The binder covers a patch of β-strands and loops on a DUF2116 family Zn-ribbon domain-containing protein from Bacteroidota. The strands supply a largely hydrophobic floor of leucines and valines, and the rim is polar, with acidic side chains and a loop bearing an arginine. The binder is a 70-residue minibinder that lays two helices across this patch. Every structure and outcome here comes from computation, and none has been checked by experiment.

The target sequence is: MPSQTQPCKHCGRAVKGRTDKRFCNDGCRNQYHNLRNSCQNNYMRQVNHLLQKNRRILAALFIGASRNKTIVHQQLADQGYQFRYYTHETKTQDGPAKFCYEYGYLPLEGDVLLILHQPSVESTIFAG

The starting design is: SESDEKIELMMESLRDLLELFRRRKKISRRSIERALRILFRNLAAQLSPEEREIFERRFERFMAAVRAAQ

Backbone model:
Amino acid sequence: MPSQTQPCKHCGRAVKGRTDKRFCNDGCRNQYHNLRNSCQNNYMRQVNHLLQKNRRILAALFIGASRNKTIVHQQLADQGYQFRYYTHETKTQDGPAKFCYEYGYLPLEGDVLLILHQPSVESTIFAG
Amino acid sequence: SESDEKIELMMESLRDLLELFRRRKKISRRSIERALRILFRNLAAQLSPEEREIFERRFERFMAAVRAAQ
């Protein structure tokens, strides 16, 4: 009965046996999954850090502005805001708004942005 | 009163936005009016029905002045 060989996903050595066997042994399987999980977790932490930074910038503008909830796009960028990263986009009657958690912005005319706040899951959790 | 102070701050926000747009080239009056109405709606959502009625009357007077300016 001929064996099929496939490369081990972790070490690359030939693996003999069933066609669905992907690792030399439990050690290679565990190391592969541990490495993959660690890399994925680091990436997710990095993205979430950027989202949280964006949220803090928007929150500071929203809470600290006693009367003016608008900012010029370049001024937001100058504070380190990362426009590539947002948690969601909401369609409003005035156009799309982009959010980092409960704080976001709505583009107005002339590169001016309106800073927005929407209810968060935090409010729901503590109300319950 | 706290309500009067709050509405006055909101009116100051509208005036500040208008001034910001007036300093920028090639922004149409129609675009300025649209942006002011968007800001008005977002500010008004924070008010009680009674406060909202007062704010709306002030906003419409403000917008009439904006339209009359040449």

At the start, the binder's first helix runs past the target's R67, which forms salt bridges with binder E12 and D16. Further along, binder L17, L20 and F21 cover target T70, V72, E109 and V112, and R24, in the connecting loop, pairs with target D111. The second helix sets A35, I38, L39 and N42 against the target's L108 and L114, while its R34 and R41 pair with target E109 and D94. Each trial makes a change to the best design so far and is judged against it.

Trial 1 is F21L, in the binder's first helix, where the phenylalanine rests against target E109 and V112. The new design is predicted to bind more tightly, and it becomes the best design so far. The leucine only grazes those residues, but I27, in the binder's loop, now lies against E109. Perhaps the ring takes up more room than this spot comfortably offers, and a smaller hydrophobic side chain lets the loop settle onto the target.

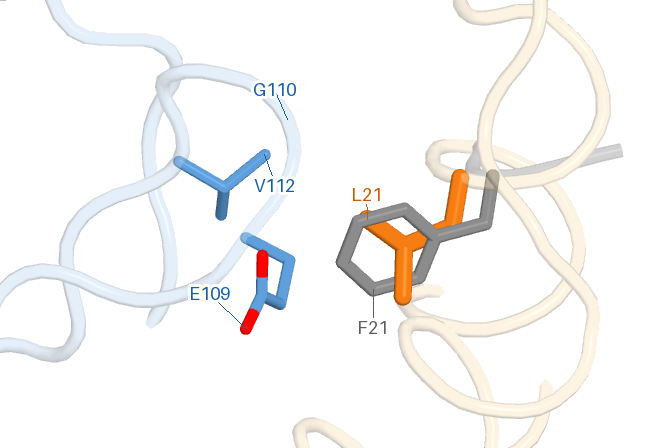
F21L is shown beside target E109, G110 and V112, with the old side chain in gray, the new one in orange and the target's residues in blue. Dashes in these pictures mark polar contacts in a single prediction; the text goes by what most predictions agree on, which may be fewer bonds.

Trial 2, I38T, moves to the second helix, where the isoleucine lies against target D94 and L108. This change is predicted to be deleterious and is dropped. Threonine keeps both neighbors and adds a hydrogen bond to D94. It is branched like isoleucine, but smaller and more polar, so the likely cost is a poorer hydrophobic fit against L108. A hydrogen bond to an aspartate that could just as well bind water may offer little in return.

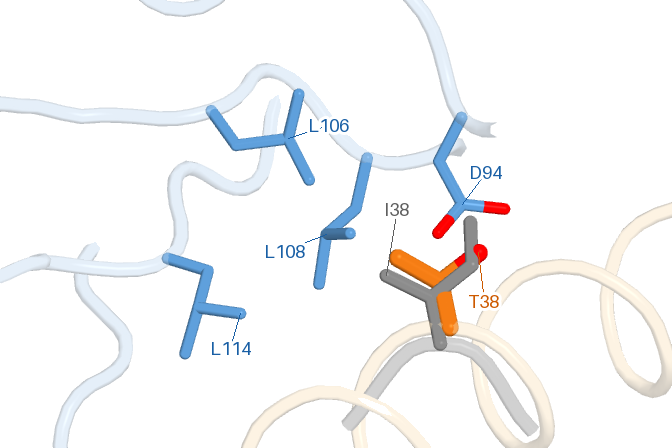
The I38T site is drawn with target D94, L106, L108 and L114.

In trial 3 the change is L9Y, early in the first helix, where the leucine just brushes target S66 and R67. The predicted effect is neutral, so the leucine stays. Tyrosine makes fuller contact with R67, and binder R24 picks up a contact with target V72. Aromatic rings often sit well against arginine, but at this edge of the interface the added contact seems to count for little.

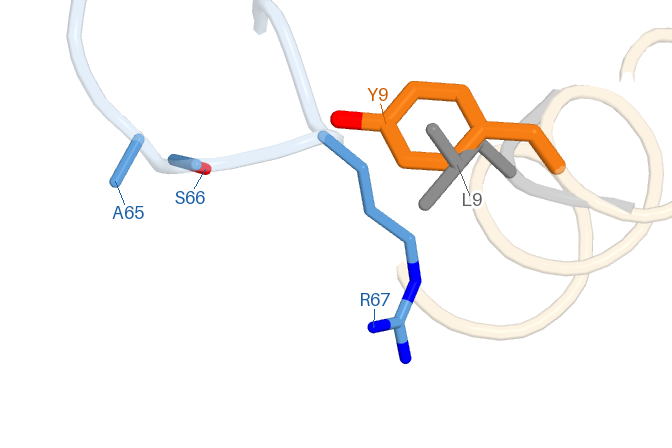
Target A65, S66 and R67 accompany this view of L9Y.

Trial 4 makes R34E, reversing the charge of a second-helix residue that forms a salt bridge with target E109. The result is a poorer predicted binder and is set aside. The new glutamate sits near E109, so an attractive pair gives way to neighboring negative charges. The missing bridge and the repulsion could both contribute, and this trial cannot separate them.

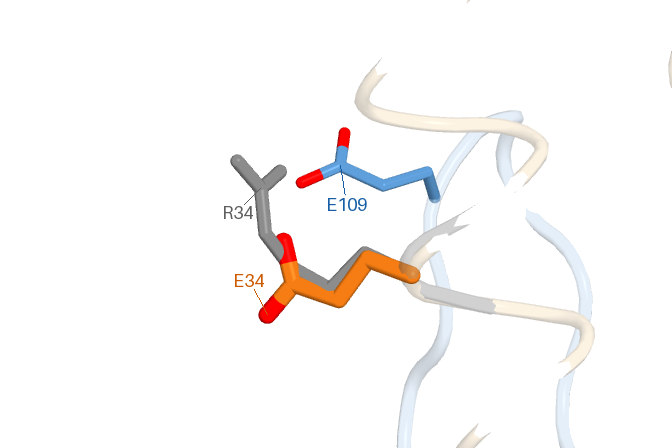
R34E is shown with target E109.

Trial 5 is I38F, again replacing the isoleucine that contacts target D94 and L108. This design is predicted to bind far more weakly and is not kept. The modelling finds no reliable placement for it on the target, so there are no new contacts to interpret. The ring may simply be too large for the space. Taken with the threonine result, this suggests that the site needs a hydrophobic side chain of a particular size and shape.

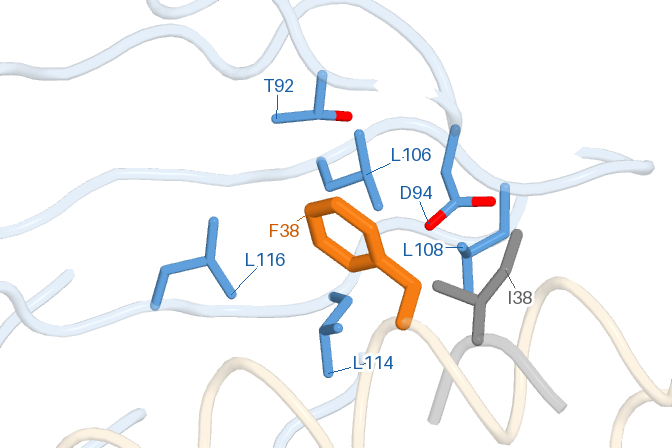
This close-up of I38F includes target T92, D94, L106, L108, L114 and L116.

Trial 6 brings L17F to the first helix, where the leucine, in the best design so far, leans on target L108. The variant is predicted to bind more weakly, and L17 is retained. The phenylalanine spreads over L108, E109 and V112, and contacts shift across the interface. Binder S13 and N42 gain hydrogen bonds to target N68 and D94, respectively, and L21 closes on E109. Meanwhile binder L20 leaves target V72, S31 leaves E109, and the salt bridge from R34 to E109 is lost. The larger side chain appears to reseat the binder, at the expense of contacts worth more than those it gains.

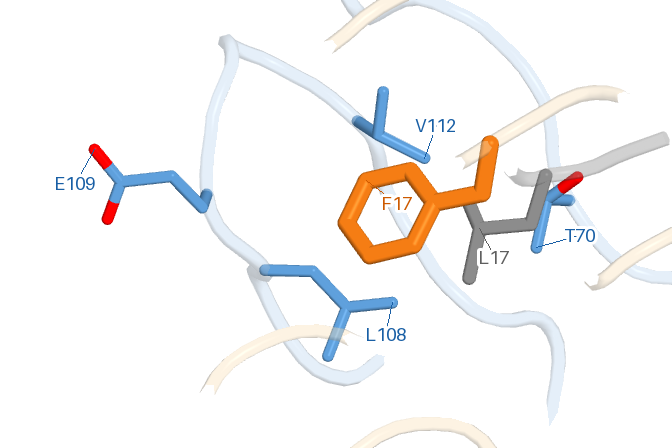
L17F appears with target T70, L108, E109 and V112.

Trial 7, R41Q, alters a second-helix arginine that lies along target Q93 and forms a salt bridge with D94. The change is predicted to be deleterious, so it goes no further. Glutamine hardly reaches either residue, although binder R34 gains a hydrogen bond to the backbone of D94. Being shorter and uncharged, glutamine cannot replace the ion pair, which is the probable reason for the decline.

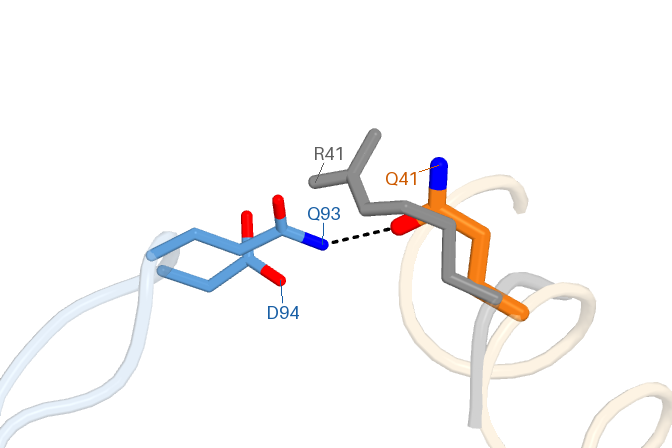
R41Q is pictured next to target Q93 and D94.

With R34G, trial 8 returns to the arginine that pairs with target E109. The design is a much poorer predicted binder, and the arginine stays. Glycine makes no lasting contact with the target. Since removing the side chain costs even more than reversing its charge, electrostatics is probably only part of the story. Glutamate at least keeps a side chain and suits a helix, whereas glycine may loosen the helix here as well as giving up the salt bridge.

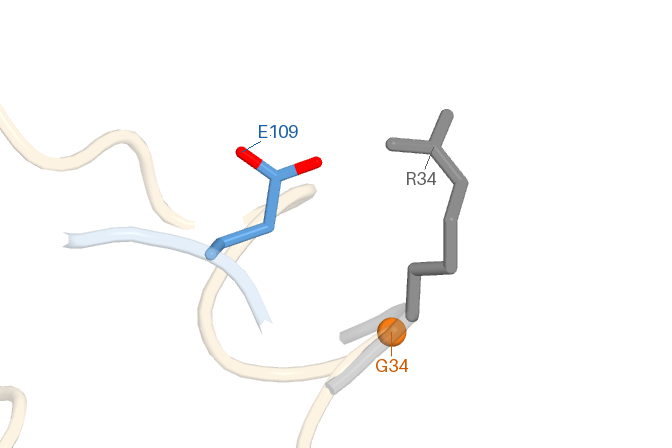
The R34G position is shown alongside target E109.

Trial 9 is S31G, near the beginning of the second helix, where the serine sits against target E109. This change is predicted to be beneficial, and the best design so far now carries F21L+S31G. Glycine has only a glancing contact with E109, so no new interaction explains the gain. One plausible reading is that the helix passes very close to the target here, and removing the side chain leaves E109 more room.

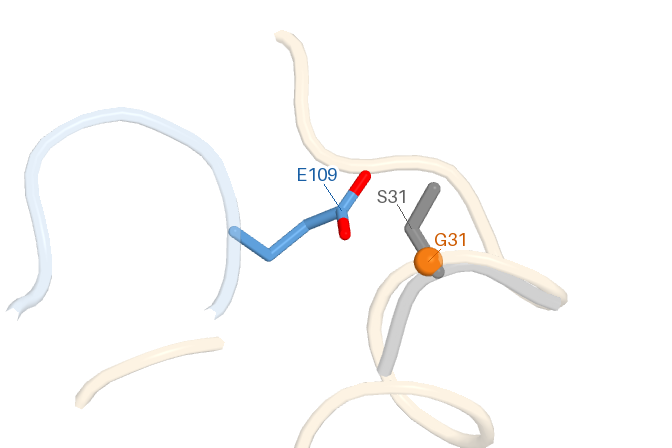
S31G is drawn together with target E109.

In trial 10, S13Q replaces a first-helix serine that makes a hydrogen bond to the backbone of target R67. Predicted binding is essentially unchanged, and the serine is kept. Glutamine rests against R67 in place of making that bond. Either the two interactions are of similar value or neither matters much.

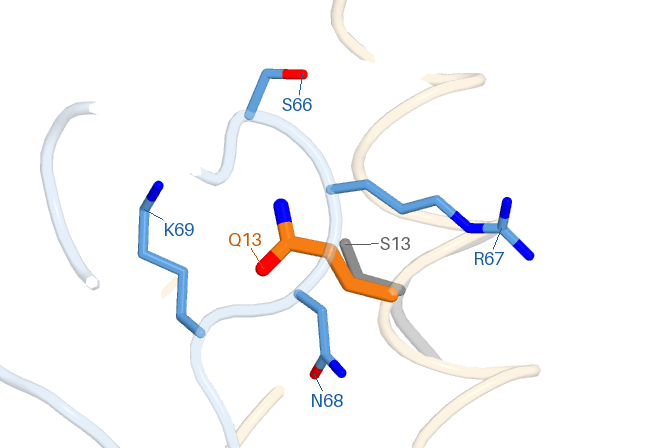
The view of S13Q takes in target S66, R67, N68 and K69.

Trial 11 makes I38L, swapping the isoleucine against target D94 and L108 for its isomer. The variant is predicted to bind much more weakly and is discarded. Leucine touches the same residues, so the contacts alone do not explain the drop. Shape is the likely cause, since isoleucine branches at the β-carbon and leucine one atom further out. That would fit the other substitutions here: threonine, which keeps the β-branch, loses less than either leucine or phenylalanine.

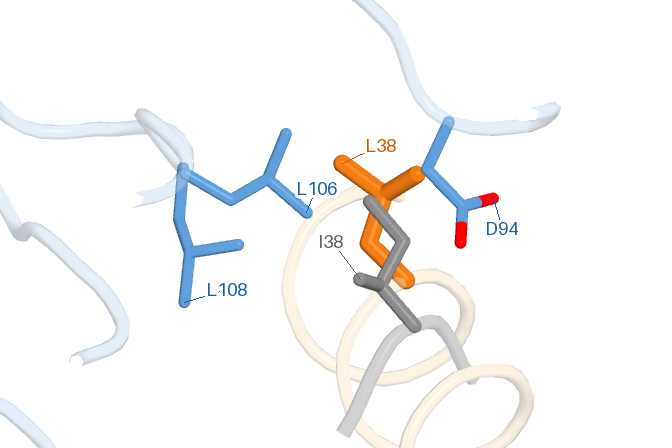
I38L is shown among target D94, L106 and L108.

Trial 12 is A35S, on the second helix, where the alanine now makes only light contact with target L108 and E109. The change is predicted to be neutral and is not carried forward. Serine sits more closely against L108 and makes a hydrogen bond to the backbone of E109, while binder R24 gains contact with target G110. These gains may be offset by the cost of taking a hydroxyl out of water, or by serine's weaker preference for helices.

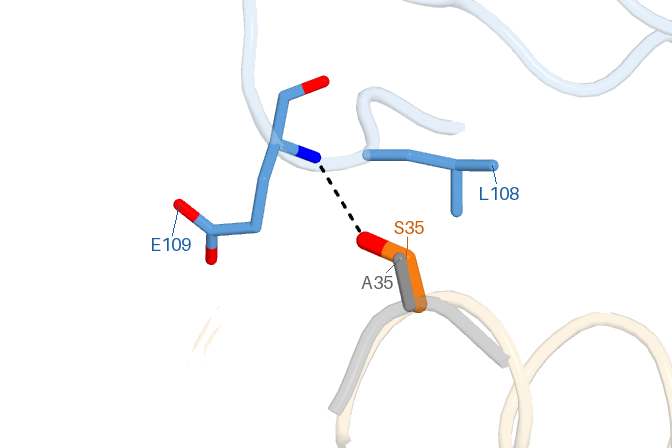
Target L108 and E109 are drawn with A35S.

Trial 13, D16Q, concerns the first-helix aspartate that forms a salt bridge with target R67 and touches N68. A poorer predicted binder results, so D16 remains. The glutamine holds no consistent contact with the target. Binder E12 is still available to R67, but the outcome suggests that it cannot make up for the carboxylate lost at position 16.

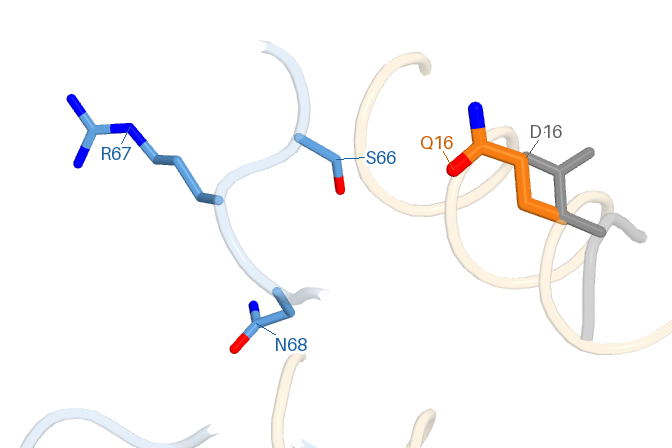
D16Q is seen with target S66, R67 and N68.

Trial 14 applies L9Y to the design that now includes S31G, in which the leucine lies against target R67. The variant is predicted to bind about as tightly as the best design so far, which stays as it is. Tyrosine simply takes over the contact with R67. With the same result in both backgrounds, this position seems indifferent to the choice between leucine and tyrosine.

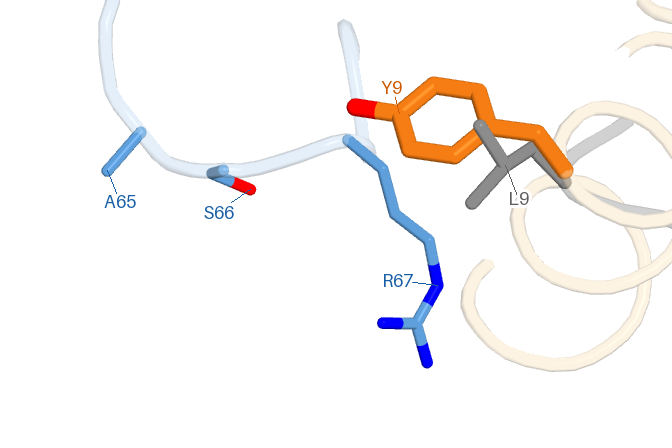
L9Y is shown in this background with target A65, S66 and R67.

Trial 15 is G31L, at the glycine that skims target E109. The change is predicted to be strongly deleterious, and glycine is retained. Leucine does press against E109, but that puts a bulky nonpolar group beside a carboxylate, probably where there is little space. The preference at this position runs from glycine through serine to leucine, as expected if added bulk gets in the way.

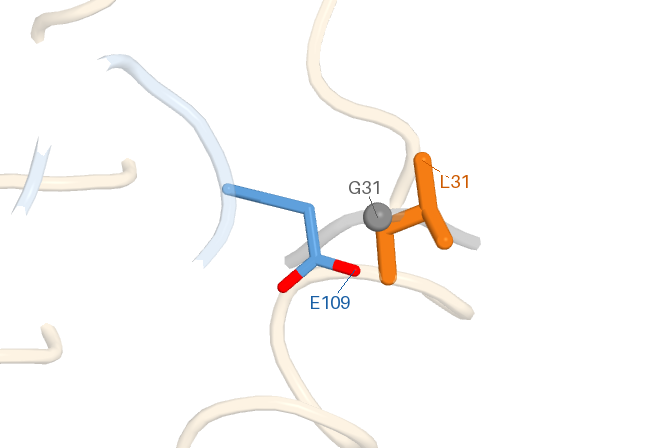
This view shows G31L and target E109.

In trial 16, A35G trims the alanine that lightly touches target L108 and E109. The effect is predicted to be neutral, and alanine stays. Glycine keeps a faint contact with L108, and binder R24 again comes against target G110. Alanine, serine and glycine thus fare alike, which suggests that the methyl group contributes little. Nothing larger is tried here.

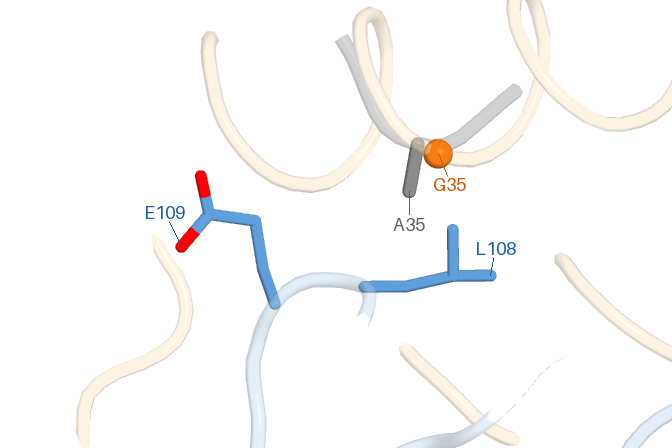
A35G is displayed with target L108 and E109.

The best design overall carries F21L+S31G. It is predicted to bind far more tightly than the starting design, and its interface is modelled with confidence. Both changes shrink a side chain next to target E109.

The final sequence is: SESDEKIELMMESLRDLLELLRRRKKISRRGIERALRILFRNLAAQLSPEEREIFERRFERFMAAVRAAQ

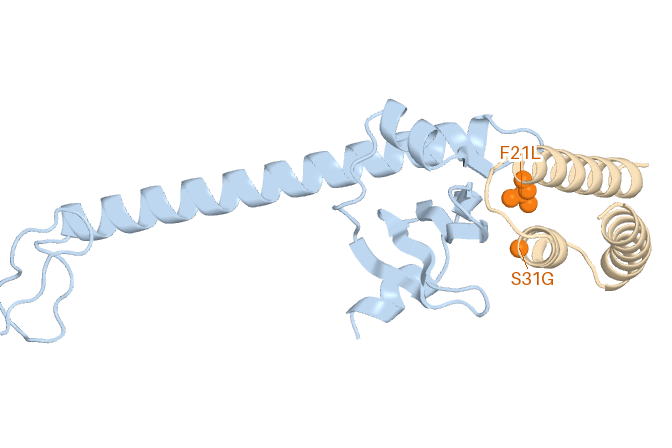
The whole final complex is shown with the target in pale blue, the binder in pale orange and the side chains that differ from the start as orange spheres.

Against this target, the predictions favor a closely fitted hydrophobic center with complementary charges around it. The center is carried by binder I38 and L17 on target L108, where isoleucine at 38 is preferred to threonine and strongly preferred to leucine or phenylalanine, and leucine at 17 is preferred to phenylalanine. Around the rim, the predictions favor an acidic residue at 16 facing target R67, and arginines at 34 and 41 facing E109 and D94. Binder E12 on R67, L20 on V72 and V112, R24 on D111, I27 on E109 and N42 on L114 complete the modelled interface, though no trial tests them.

Near target E109, the predictions favor less bulk, with leucine over phenylalanine at 21 and glycine at 31. Positions 9, 13 and 35 tolerate the substitutions tried without gaining from them. What to avoid, by these predictions, is an aromatic ring at 17, 21 or 38, a large side chain at 31, glycine or a negative charge at 34, and any change that gives up a salt bridge from 16, 34 or 41. An extra contact or hydrogen bond is not in itself a sign of a better predicted binder.